The target was a putative transcriptional regulator from Alteromonadales, possibly a single domain of it: MKSFPFYEISASAGVGLLAEVEERPKTISFEPHWLRNEIGVYPNNVFLMLVDGDSMQPTLKNGSMIMVNRDVDNLSDGVYVMRHDNNLLVKRLQMLPGGIIRVKSDNTMYDPWEITKSQLDGEELALIGRVVWTGQKM

The starting binder was a nanobody (VHH), numbered here sequentially along its chain like the target: QVQLVESGGGLVRTGGSLRLSCAASGSVSSIDWMKWYRQAPGLQREWIATIASNGDIDYASSVEGRFTGSRENEETVYLYLNNLEPEDTAVYYCEVDQVMRGRSYWGQGTQVTVSS

The site combined strand residues of the target, including F47 and R83, with loop residues such as Y7, I9, N44, N45 and R70. At the start, the binder's W33 in CDR1 rested against target N45, and D58 in CDR2 against target N44. In CDR3, D97 formed a salt bridge with target R70, V99 and M100 lay on target F47, and the backbone of R101 hydrogen-bonded to target R83. Binder R103 also sat near R83 and hydrogen-bonded to the target backbone at G122 and E123. All structures and effects described here came from computation, and none was measured in an experiment.

Round 1 made two changes in CDR3, V99->I and S104->K, and the predicted effect was positive. Valine had touched target F47 and R70, while the larger isoleucine kept only F47. Serine had made no lasting contact, whereas lysine lay against R70, plausibly through its long hydrocarbon stem. Binder K35 also gained a hydrogen bond to the backbone of target N44. Neither change could be credited alone, and both entered the running best.

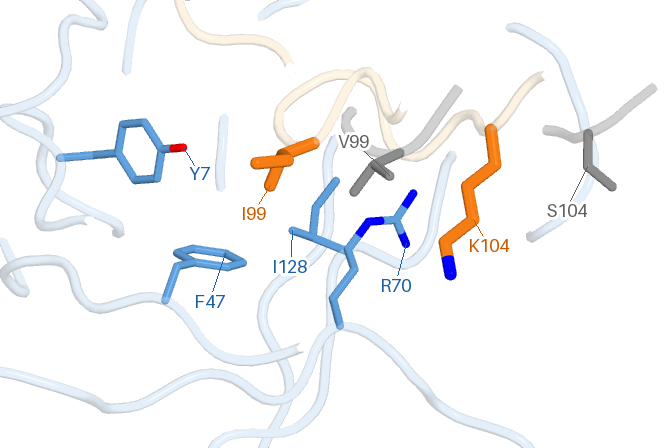
V99->I and S104->K near target F47 and R70, with old side chains in gray, new ones in orange and target residues in blue. The close-ups each come from a single predicted structure, whose polar contacts are dashed; a bond that most other predictions lack is treated as absent in the text.

Round 2 tried M100->E, with a positive predicted effect. Methionine had nestled against target Y7, V21 and F47, but glutamate only grazed L18, R83, L88 and I128. Elsewhere, binder D32 replaced I31 against target Y7. A negative charge near R83 may have helped, but no salt bridge appeared, and the contacts did not really explain the gain. E100 was carried forward.

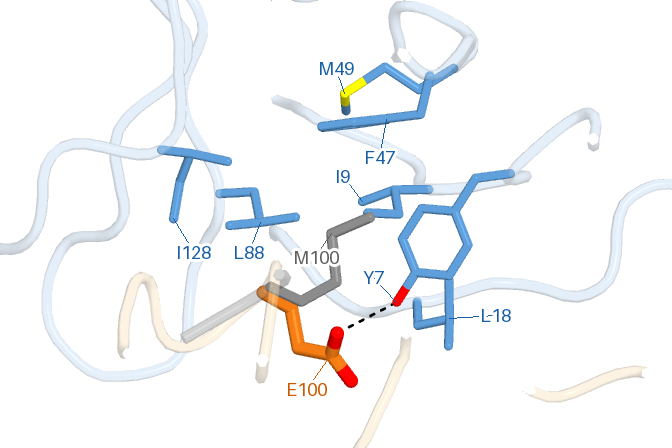
M100->E among target Y7, I9, L18, F47 and L88.

In round 3, E100->L had a negative predicted effect. Leucine replaced the light touches of glutamate with firmer contact against target I9, L18 and F47, an apparently good hydrophobic match. However, binder D32 left target Y7 and binder K104 left target R70, which may have offset any local benefit. The running best kept E100.

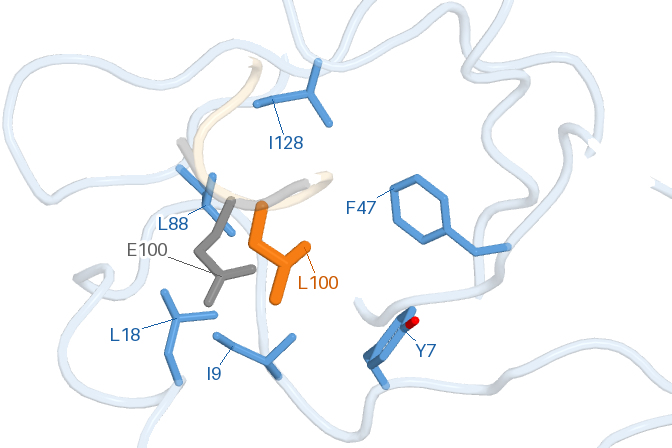
E100->L beside target I9, L18 and F47.

Round 4 combined I99->D with E100->W. The predicted effect was strongly negative, and the binder could no longer be placed reliably on the target. Aspartate put a charge where isoleucine had covered target F47, and tryptophan brought a large, rigid ring to a position that had made only light contact. Either could have been responsible, and both were dropped.

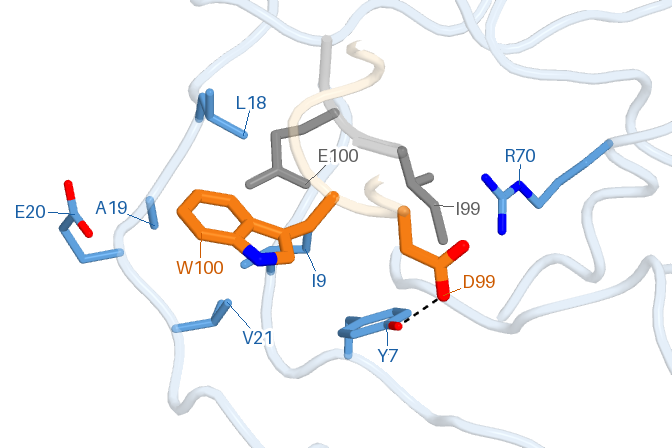
I99->D and E100->W with target Y7, I9, L18, V21 and R70.

For round 5, K35->Y in CDR1 and D97->E in CDR3, the predicted effect was again strongly negative, with no trustworthy model of the complex. Lysine had hydrogen-bonded to the backbone of target N44, and aspartate had paired with target R70. Changing the shape and reach of both side chains may have disturbed these polar anchors, though the round could not apportion the loss.

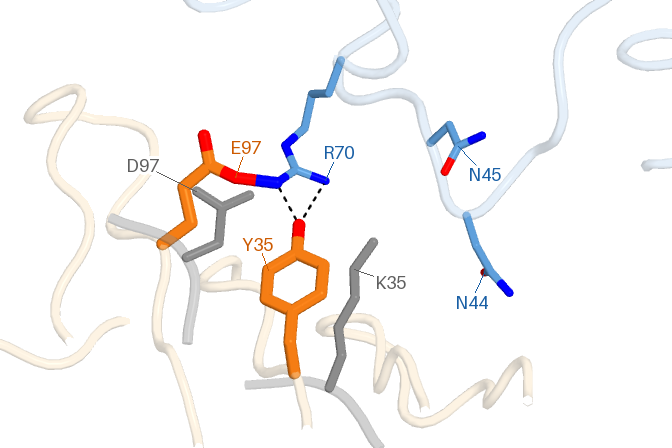
K35->Y and D97->E near target N44, N45 and R70.

Round 6 reversed an earlier change with I99->V, and the predicted effect was negative. Isoleucine had rested on target F47, while valine touched L17, F47 and R70 as the binder settled into a different position. The broader contact therefore brought no advantage. Isoleucine's extra carbon may have supported a better fit overall, and I99 stayed.

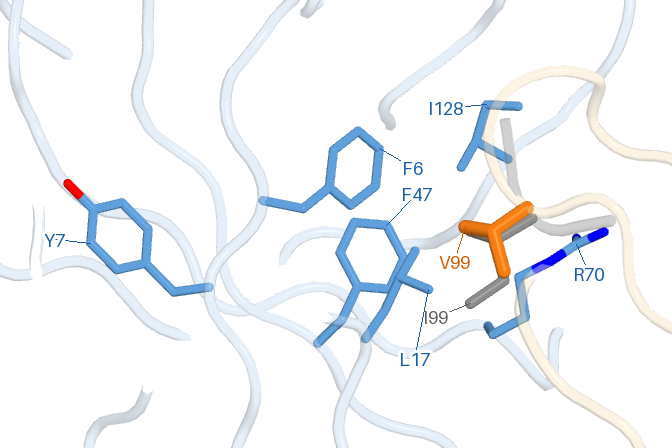
I99->V with target L17, F47 and R70.

Round 7 paired D32->L in CDR1 with R103->V in CDR3, for a negative predicted effect. The binder moved, and its residue 32 went from target Y7 to F47. Arginine at 103 had sat near the similarly charged target R83, but had also hydrogen-bonded to the backbone of target G122. Valine removed both the possible repulsion and the bond, and only brushed target R70. Neither change was kept.

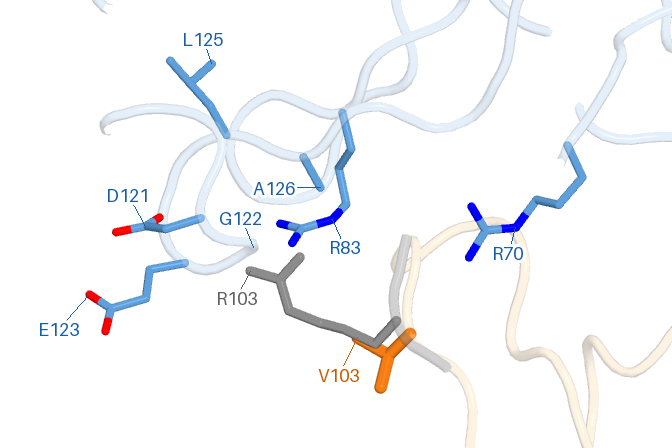
R103->V with target R70, R83, G122 and E123.

Round 8 introduced E100->M and R101->L, and the predicted effect was positive. Where glutamate had made glancing contacts, methionine lay against target I9 and F47, and binder I99 regained target R70. Arginine at 101 had hydrogen-bonded to target N86 and pressed against target R83, bringing positive charges together. Leucine gave up those contacts but preserved the backbone hydrogen bond to R83.

Relief of that repulsion was a plausible explanation, especially since methionine had earlier done less well than glutamate at 100. The two changes were not separated, however, and both joined the running best.

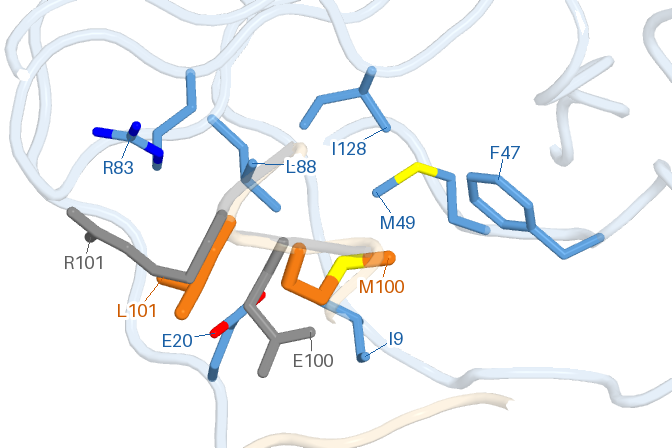
E100->M and R101->L near target I9, F47 and R83.

In round 9, K35->Y and L101->R together had a strongly negative predicted effect. Lysine had hydrogen-bonded to target N45 and the backbone of N44, whereas tyrosine hardly reached either. The binder repositioned, and its W33 lost target F47 and R70. Residue 101 kept its backbone bond to target R83, though it carried a positive charge again. Loss of the lysine bonds may have unseated CDR1, but neither change was isolated, and the running best stood.

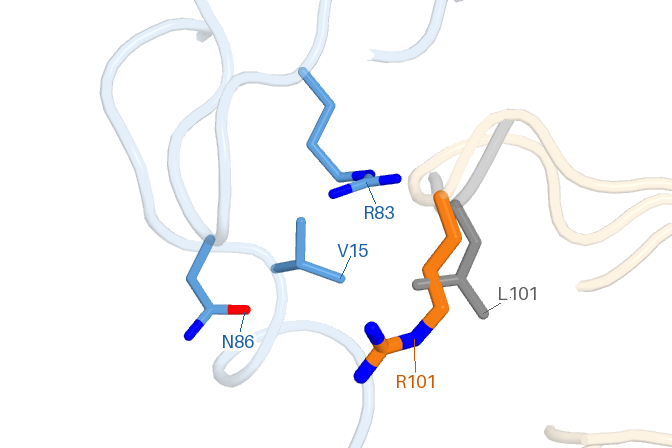
L101->R with target V15, R83 and N86.

Round 10 tested Y59->L in CDR2 with G102->A in CDR3. The predicted effect was strongly negative. The backbone of Y59 had hydrogen-bonded to target K2, while leucine held no stable contact. Glycine had skimmed target R70, A126, L127 and I128, and alanine pressed against A126 and I128. Binder D56 also lost its hydrogen bond to target T27. Either change could have caused the decline, and both were discarded.

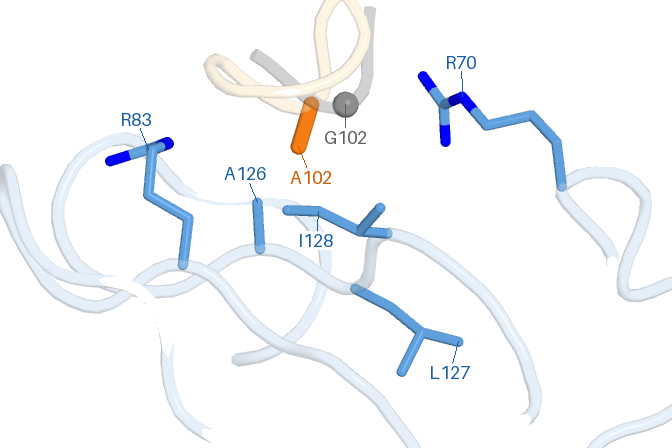
G102->A beside target A126, L127 and I128.

Round 11 brought S53->A in CDR2 and D97->H, with a strongly negative predicted effect. Serine had only lightly touched target Y7 and P25, and alanine made no consistent contact. Histidine replaced the salt bridge to target R70 with a hydrogen bond, and binder K104 lost R70 too. The missing charge pair was the likelier cause, although the serine change could not be excluded.

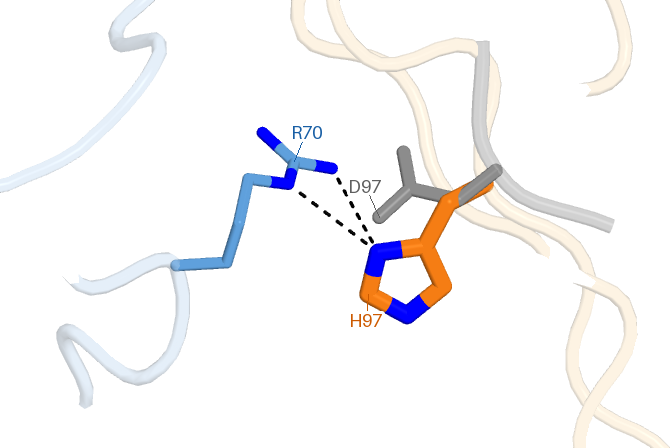
D97->H next to target R70.

Round 12 made D97->E alone, and the predicted effect was strongly negative. Glutamate still formed the salt bridge with target R70, but lacked aspartate's snug contact with it. The packing of binder K104 against R70 and the bond from binder D56 to target T27 also disappeared. Charge alone was thus not enough: one extra methylene apparently spoiled the geometry. D97 was retained.

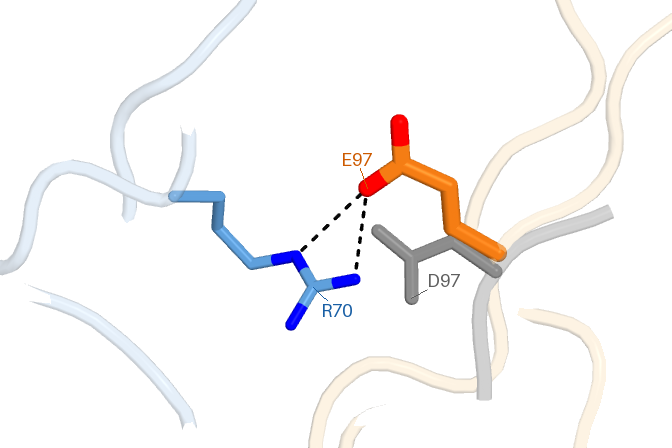
D97->E next to target R70.

In round 13, the predicted effect of L101->E was negative. An acid near target R83 might have seemed a natural match, but glutamate formed no salt bridge and simply kept the backbone hydrogen bond that leucine had made. Binder D56 again lost target T27. The local contacts offered little explanation, though a neutral side chain may have suited this position better than a charged one. L101 remained.

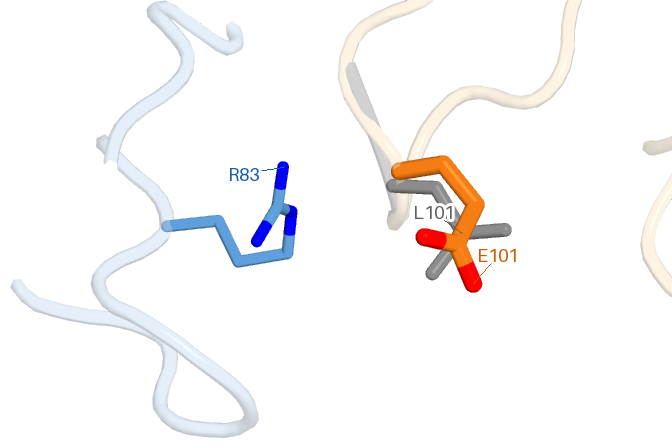
L101->E beside target R83.

Round 14 joined D97->H to M100->L, giving a strongly negative predicted effect. Histidine lay against target R70 and hydrogen-bonded to it, but the salt bridge was gone, as was the contact between binder K104 and R70. Leucine touched target Y7, I9 and V21, where methionine had touched I9 and F47. Both substitutions had appeared in earlier unfavorable rounds, so both may have contributed, and neither was kept.

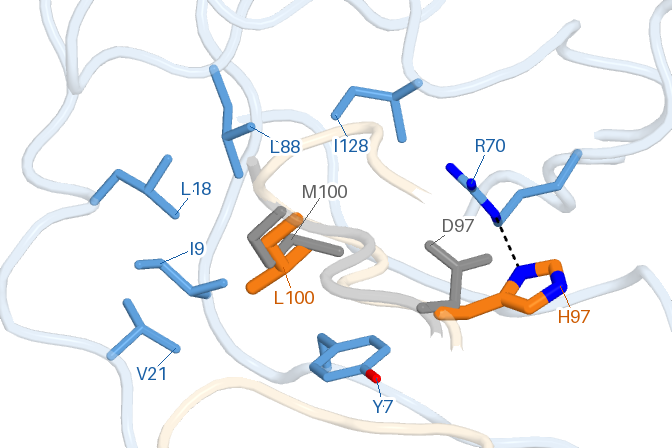
D97->H and M100->L with target Y7, I9, V21 and R70.

Round 15 tried G102->A by itself, and the predicted effect was strongly negative. The added methyl group again turned a light touch into closer contact with target A126 and I128. Binder R103 even gained a salt bridge with target E123, while binder D56 lost target T27. The loop probably needed either the small size of glycine or its backbone freedom. This change could have accounted for the loss in round 10, leaving the effect of Y59->L unresolved.

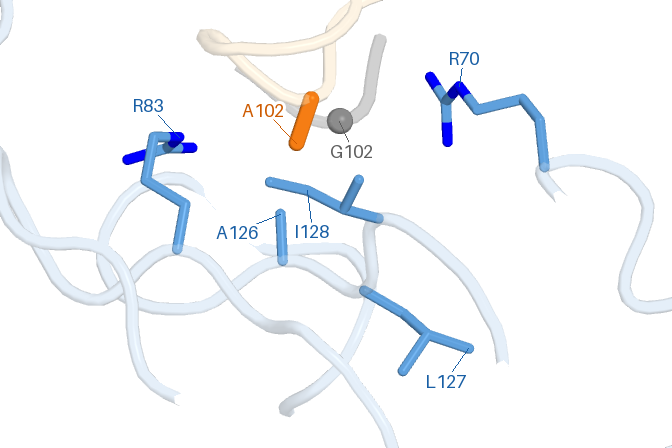
G102->A with target R70, A126 and I128.

With D97->G in round 16, the predicted effect was strongly negative, and no dependable binding arrangement emerged. Glycine removed the side chain that had both touched target R70 and balanced its charge. Together with the glutamate and histidine results, this suggested that the position required aspartate's charge and its short reach.

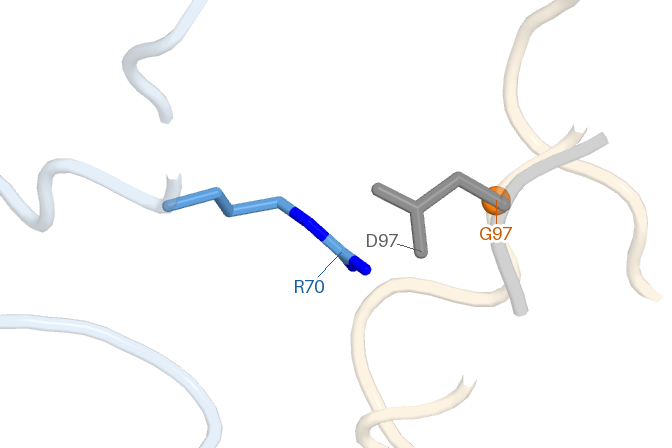
D97->G next to target R70.

Round 17 made N54->G in CDR2, with a negative predicted effect. Asparagine had leaned on target P25, whereas glycine only grazed E23, R24 and P25. The binder shifted, and its D56 lost the bond to target T27. The asparagine may have helped to steady this edge of the interface, and it was kept.

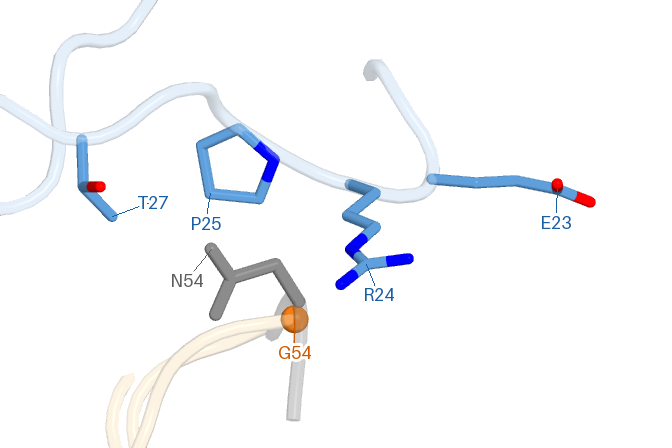
N54->G near target E23, R24, P25 and T27.

The best design overall was the one from round 8, which carried V99->I, R101->L and S104->K, with methionine restored at 100. Its modelled interface was confident, and its predicted improvement over the start was large. Its sequence was: QVQLVESGGGLVRTGGSLRLSCAASGSVSSIDWMKWYRQAPGLQREWIATIASNGDIDYASSVEGRFTGSRENEETVYLYLNNLEPEDTAVYYCEVDQIMLGRKYWGQGTQVTVSS

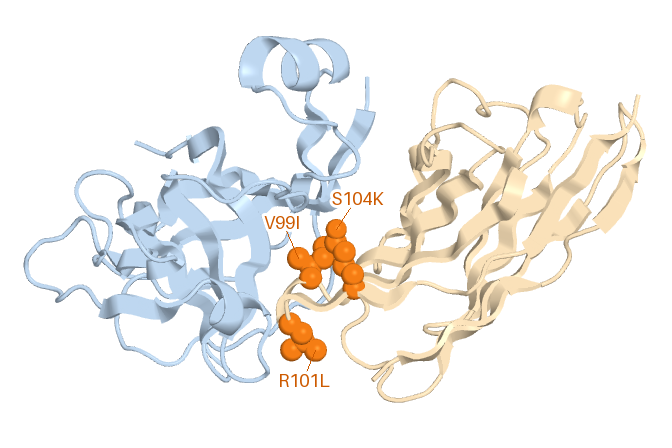
The whole final complex, with the target in pale blue, the binder in pale orange and the side chains that differ from the start as orange spheres.

Taken together, the predictions favored a binder that held target R70 with a short acid, D97, and covered target F47 with the hydrophobic W33, I99 and M100. Isoleucine was preferred to valine at 99, while the choice at 100 seemed to depend on its neighbors. Near target R83, the best design used a neutral leucine at 101, bonded through its backbone and followed by glycine at 102. Around this core, N54 lay against target P25, K35 hydrogen-bonded to target N44 and N45, and K104 lay along target R70, although neither lysine was changed alone.

The predictions argued most strongly against lengthening or neutralizing D97 and against adding even a methyl group at 102. They also disfavored glutamate at 101, glycine at 54 and, less certainly, tyrosine at 35. Extra contacts were a poor guide on this target, and preserving the fit around R70 and F47 appeared to matter more for predicted binding.